Q: The target is a serine protease from Streptococcus suis.

Target sequence: MKITTPSRKTQTANTANARLGIYRNTYDLVGRQFLMVSNSINLYGRWEYEYGTITEVRYDGLLQTNITGVKGQSGSPVVVDGRIIGVVSNIDSNSKIVITPLTTEMKTQLFDKNGIKNIDIY

Starting minibinder: MKNIRTIINKTEGQTVEFLLEKDPKTGNAVLNIIQKAYDPKEDIEYVAIVKLSQPGFTEEDAKLLMKLFAEAVQKSLGLSPENVKVIEEEN

Co-folded model of the target and the binder:
């Protein structure tokens, strides 16, 4: 994961080239710590990332988390063990971040069809 | 290939950009996920970037992922099409 800033900007998070990570069973992500890479404006200045824990797999397949989020964090990549496993897609009724995970269905329907290789399955 | 930038205006001073470019060393496509937040009082833009690339990653692969991620953002925020802008750039 590589992060750069323009002149006069103050916030980055660093990354190498990230790969995709797909968990065959997303229940294996429950209890895992993730890093969300995002920015938000608040009265305390910049921040570049936030750690959280995946707490459950919802009935709709999305991943519940224990961290409070804000609306501007949608689209933030979510990293577990140095791999992107999904993106922030929702904020729930308790203002917690919800993650849309990458799935084996996406691998079959999208990635394999288009020749995307070297996607690690866990 | 030409660089393609998809810009999504999420809310007040906050955007996400998906920048498709080519890594000159490897020839692989790179999808940059760029989170921007602008504070007009301080005239400062905060930027965070994740670069997604894999061996053999093509322009078509990156376009597909860009569409997937952009649609997730649009759906989660209920954005209308006028909040999404696509720019083709020479590299």

A: All the structures and binding effects discussed here are computed predictions, not laboratory measurements.

Q: Leu77, in the binder's helix, rests against the target's Lys71 and Ser74. What does L77E do?

A: It is predicted to weaken binding, so the starting design remains the running best. The mutant cannot be placed reliably on the target. A charged carboxylate may be a poor substitute for leucine's nonpolar surface here.

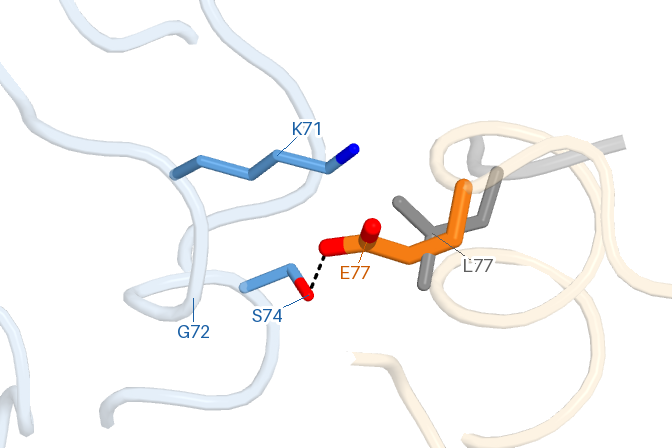
L77E is shown with the old side chain in gray, the new one in orange, and target residues Lys71, Gly72 and Ser74 in blue. The close-ups each come from a single predicted structure, whose polar contacts are dashed; the description keeps to bonds found in a majority of the models.

Q: Binder Tyr38, on the third strand, only grazes target Ile41. How does Y38A fare?

A: It ranks far worse, and its binding position is uncertain. That faint contact doesn't explain so large a drop; perhaps the ring supports the binder's own fold.

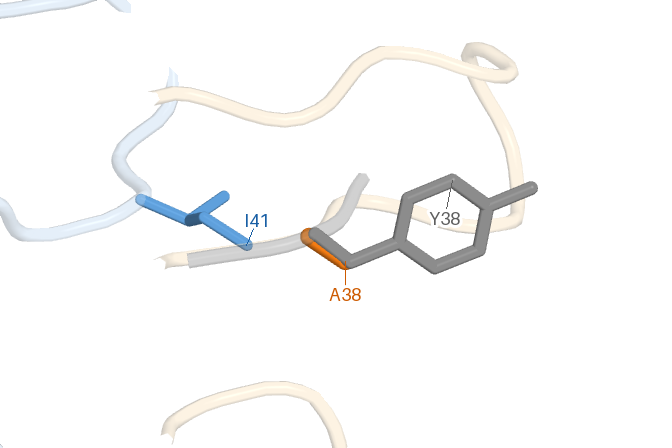
Y38A is overlaid on the earlier design's pose, beside target Ile41.

Q: On the binder's fourth strand, Val50 sits against target Val37, Pro77 and Ile84. What about V50I?

A: This mutant scores far below the running best and yields no dependable complex. Isoleucine is just one carbon larger, which suggests that this hydrophobic patch has little spare room.

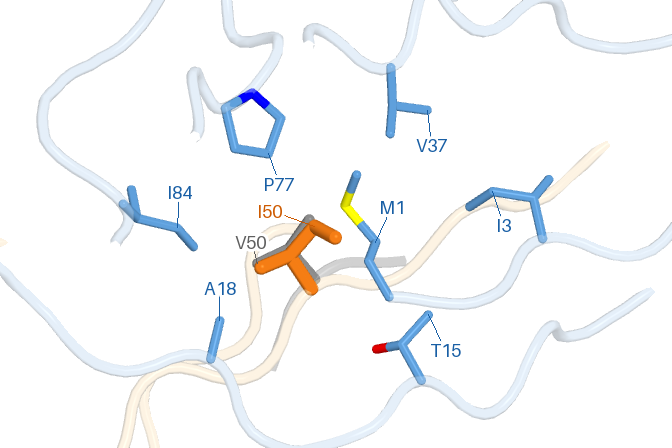
V50I appears among target residues including Val37, Pro77 and Ile84.

Q: Further along that strand, Leu52 contacts target Arg19, Leu20 and Ile84. What happens with L52D?

A: The mutation is predicted to be strongly deleterious, leaving the binder's placement unresolved. Although target Arg19 is nearby, burying a negative charge beside the two hydrophobic residues is probably costly.

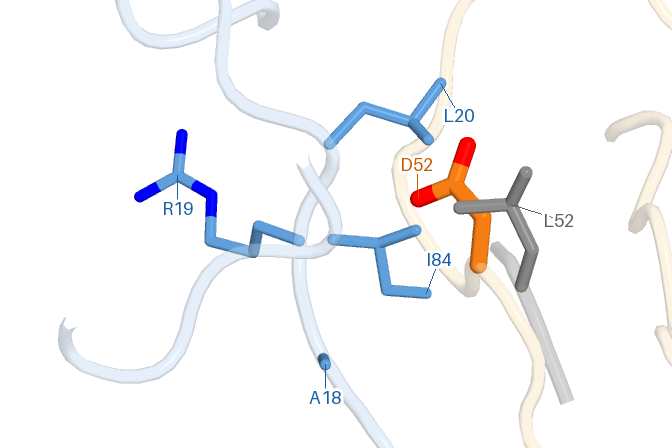
L52D is drawn with target Ala18, Arg19, Leu20 and Ile84.

Q: Lys10, on the binder's first strand, hydrogen-bonds to the backbone of target Gly72 and Ser74. And K10G?

A: It ranks far worse, with no trustworthy bound arrangement. Glycine leaves no side chain to meet this part of the target, and its flexibility may also loosen the strand.

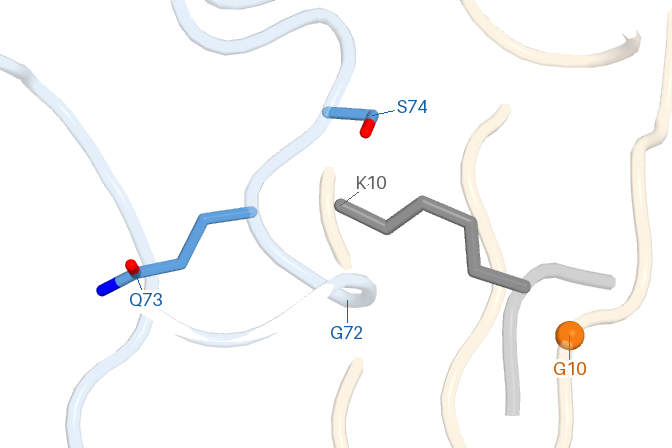
K10G is shown beside target Gly72, Gln73 and Ser74.

Q: Back at binder Leu77, which touches target Lys71 and Ser74, what does L77F give?

A: It is predicted to weaken binding greatly. The complex is too uncertain to read contacts from, but since glutamate also loses here, the site may need both leucine's shape and its nonpolar character.

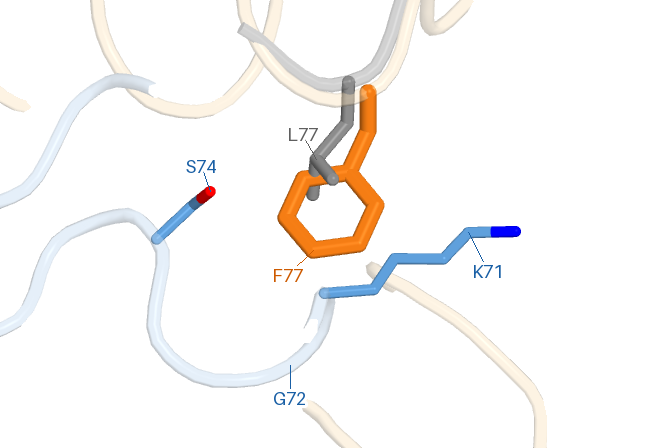
L77F is overlaid on the earlier design's pose, near target Lys71, Gly72 and Ser74.

Q: Binder Lys51, on the fourth strand, shares a backbone hydrogen bond with target Ala18. How does K51T compare?

A: It scores below the running best and has no well-defined docking. Threonine offers the same backbone groups, so that bond alone doesn't explain the result.

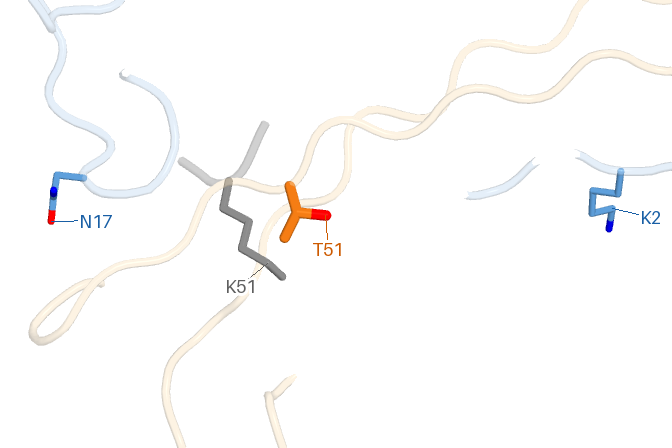
K51T appears with target Lys2 and Asn17.

Q: Phe57 lies in a binder loop and makes no consistent contact with the target. What comes of F57H?

A: It ranks worse, so the starting design is still the running best. His57 hydrogen-bonds to the backbone of target Lys117. Binder Val47 and Leu68 gain contacts with target Thr12 and Phe111 respectively, while binder Leu52 loses target Ile84. The new bond may not make up for that shift in packing.

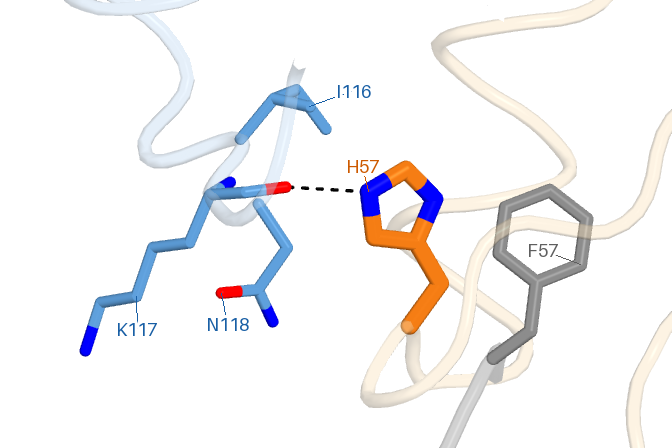
F57H is shown near target Ile116, Lys117 and Asn118, with the old binder overlaid on the new pose.

Q: In the binder's helix, Ala72 just brushes target Val87. What is the effect of A72I?

A: It is predicted to strengthen binding, and this mutant becomes the running best. Ile72 lies against target Val87, Ser89 and Thr100. Its branched, nonpolar side chain probably fills space over the target's strands that alanine leaves empty.

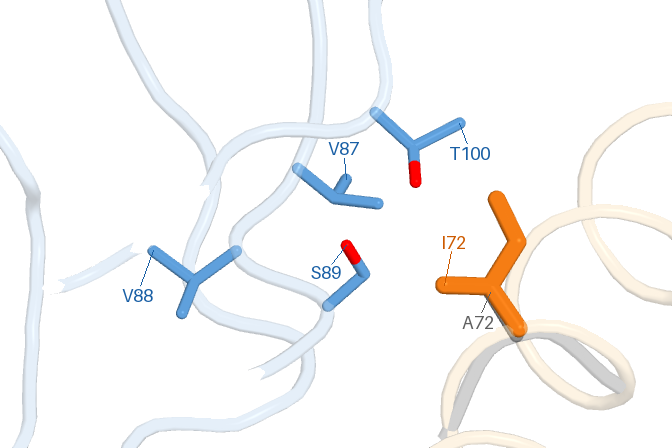
A72I is drawn with target Val87, Val88, Ser89 and Thr100.

Q: One helical turn away, binder Leu68 meets target Met106 and Leu110. With A72I in place, what does L68K do?

A: It ranks better, so the running best now carries both mutations. Lys68 touches the same two residues of the target helix. Its long hydrocarbon stem plausibly preserves the packing while its charged tip reaches water, though the contacts alone don't account for the gain.

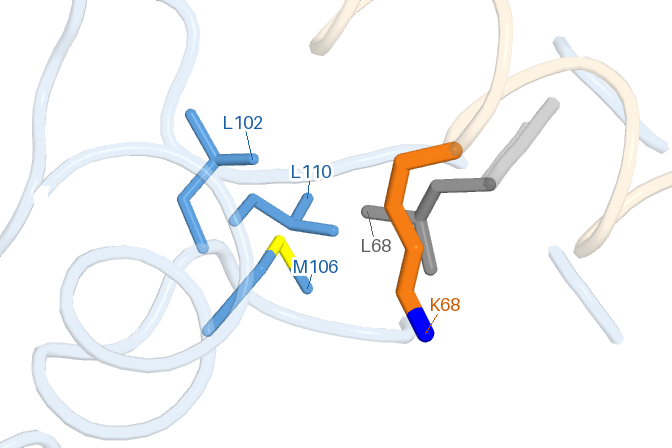
L68K appears beside target Leu102, Met106 and Leu110.

Q: Thr11, on the binder's first strand, has no lasting target contact. How about T11E?

A: The mutation is predicted to be deleterious and is dropped. Glu11 skims target Gly72, and binder Val73 gains contact with target Gly75. However, binder Tyr46 loses target Arg46 and binder Ile72 loses target Ser89, which may outweigh those additions.

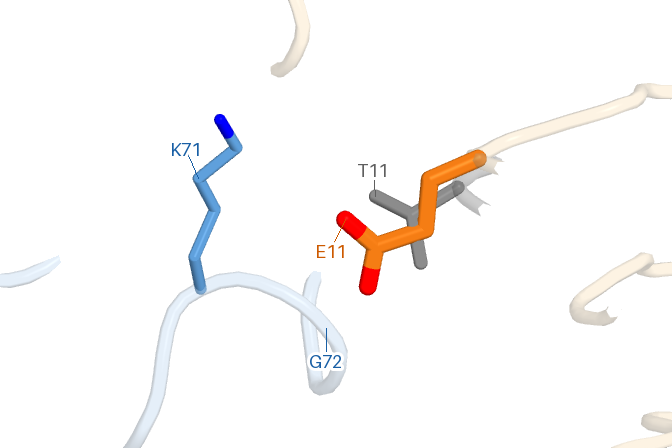
T11E is shown with target Lys71 and Gly72.

Q: Binder Lys10 still bonds to the backbone of target Gly72 and Ser74. Where does K10I rank?

A: About level with the running best, which keeps its lysine. Ile10 trades the hydrogen bonds for packing against target Lys71, Gly72 and Ser74, amid gains and losses elsewhere. Taken with K10G, this suggests that a substantial side chain matters more here than those particular bonds.

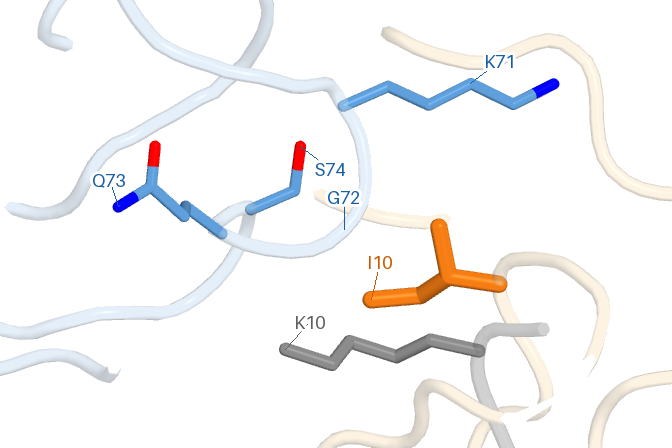
K10I is drawn beside target Lys71, Gly72, Gln73 and Ser74.

Q: And L52F, where the binder's leucine lies against target Arg19, Leu20 and Ile84?

A: It scores far below the running best. Phe52 keeps those neighbors and adds target Ala18, but binder Val50, Ala37 and Tyr46 lose target Ile84, Asn39 and Ile41 respectively. The bulky ring may push the binder's sheet out of position. With aspartate also disfavored, this looks like a nonpolar site sized for leucine.

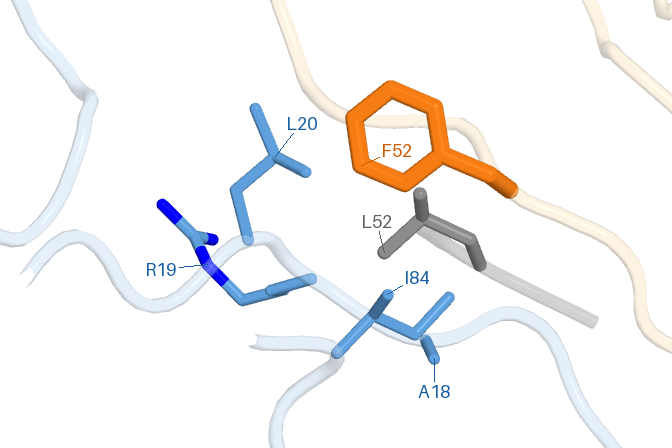
L52F appears among target Ala18, Arg19, Leu20 and Ile84.

Q: Val73, in the binder's helix, makes only light contact with target Ser74 and Gly75. What follows from V73Q?

A: It is predicted to weaken binding and is not kept. Gln73 settles against target Gly75 and hydrogen-bonds to its backbone. Meanwhile, binder Ser76 loses its bond to target Ser74, and binder Ile72 and Tyr46 part from target Ser89 and Arg46 respectively. Accommodating the longer side chain seems to cost more than it returns.

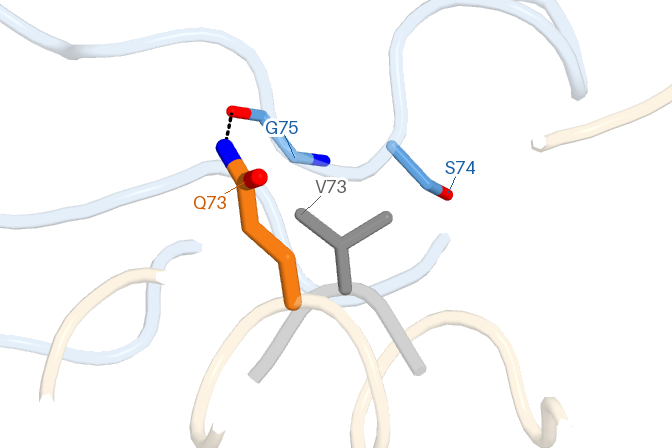
V73Q is shown next to target Ser74 and Gly75.

Q: Asp43, on the binder's fourth strand, is marginally in touch with target Arg8 and Lys9. What does D43A do?

A: It is predicted to be neutral, and the running best stays as it is. Ala43 forms a backbone-to-backbone hydrogen bond with target Lys9. The aspartate's charge may contribute little despite its basic neighbors, or the new bond may offset its loss.

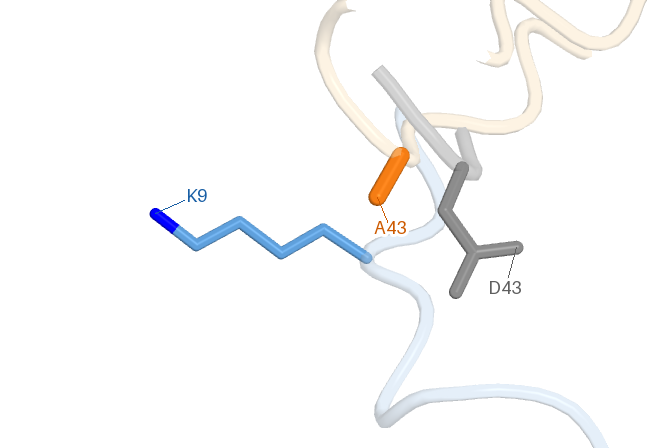
D43A is drawn with target Lys9.

Q: Gln35, on the binder's third strand, contacts target Ser38 and Asn39, bonding to the latter through its own backbone. It also hydrogen-bonds to target Ser76. How does Q35H fare?

A: It ranks far worse. His35 makes only glancing contact with target Val37, Ser38, Asn39 and Ser76, and the hydrogen bonds are gone. A rigid ring probably cannot match the reach and geometry of glutamine's amide in this polar spot.

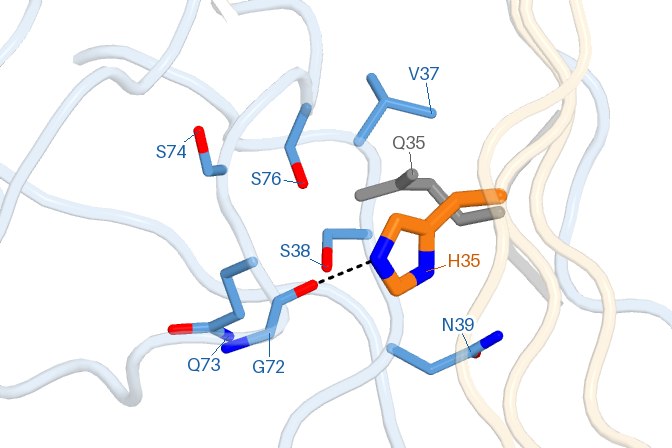
Q35H appears among target residues including Val37, Ser38, Asn39 and Ser76.

Q: In the binder's helix, Asp61 scarcely reaches target Phe111. What about D61I?

A: This mutant scores above the running best and replaces it. Ile61 nestles against target Phe111, Ile116 and Ile119, while binder Tyr46 exchanges target Ile41 for Asn39. The hydrophobic cluster around Phe111 likely suits a nonpolar side chain better than a carboxylate.

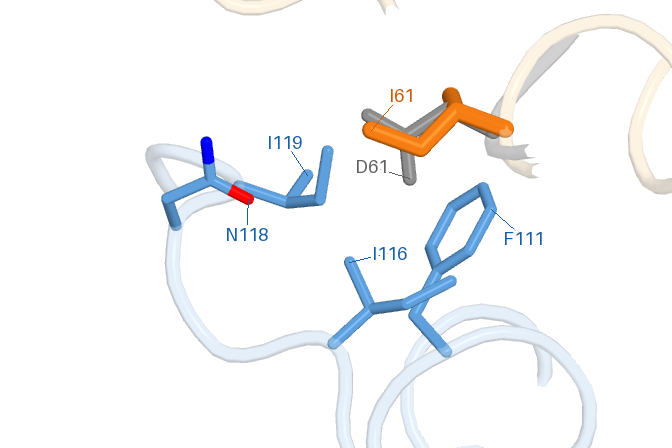
D61I is shown with target Phe111, Ile116, Asn118 and Ile119.

Q: Which design is the best overall?

A: The one carrying D61I, L68K and A72I. It ranks far better than the start, and its interface is predicted with confidence.

Its sequence: MKNIRTIINKTEGQTVEFLLEKDPKTGNAVLNIIQKAYDPKEDIEYVAIVKLSQPGFTEEIAKLLMKKFAEIVQKSLGLSPENVKVIEEEN

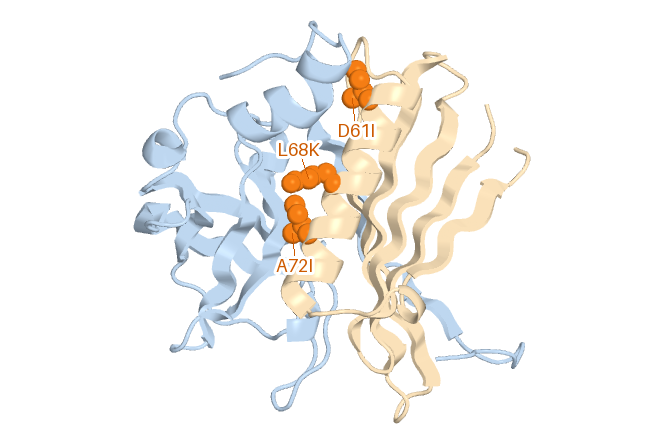
The whole final complex is shown with the target in pale blue, the binder in pale orange, and the side chains that differ from the start as orange spheres.

Q: What does this target want from a binder?

A: The predictions favor a strand that pairs with the target's backbone, as binder Glu45, Val47, Ile49, Lys51 and the adjoining Ser53 do between target Gln11 and Ala18. That strand needs closely fitted nonpolar side chains: Val50 against target Val37, Pro77 and Ile84, and Leu52 against target Arg19, Leu20 and Ile84.

Along the binder's helix, they favor isoleucine at 61 for the cluster around target Phe111, isoleucine at 72 over target Val87 and Thr100, and leucine at 77. Lysine is preferred to leucine at 68, beside target Met106 and Leu110. Near the target's Gly72 to Ser76 stretch, they favor the hydrogen bonds of binder Gln35 and Ser76, plus a sizable side chain at binder position 10, either lysine or isoleucine.

On the binder, the predictions argue against extra bulk at 50, 52 and 77, negative charge at 11, 52 and 77, glycine at 10, and new hydrogen bonds that come at the expense of existing packing. They also favor keeping Tyr38, Lys51 and Phe57, whose side chains seem to matter more than their target contacts suggest.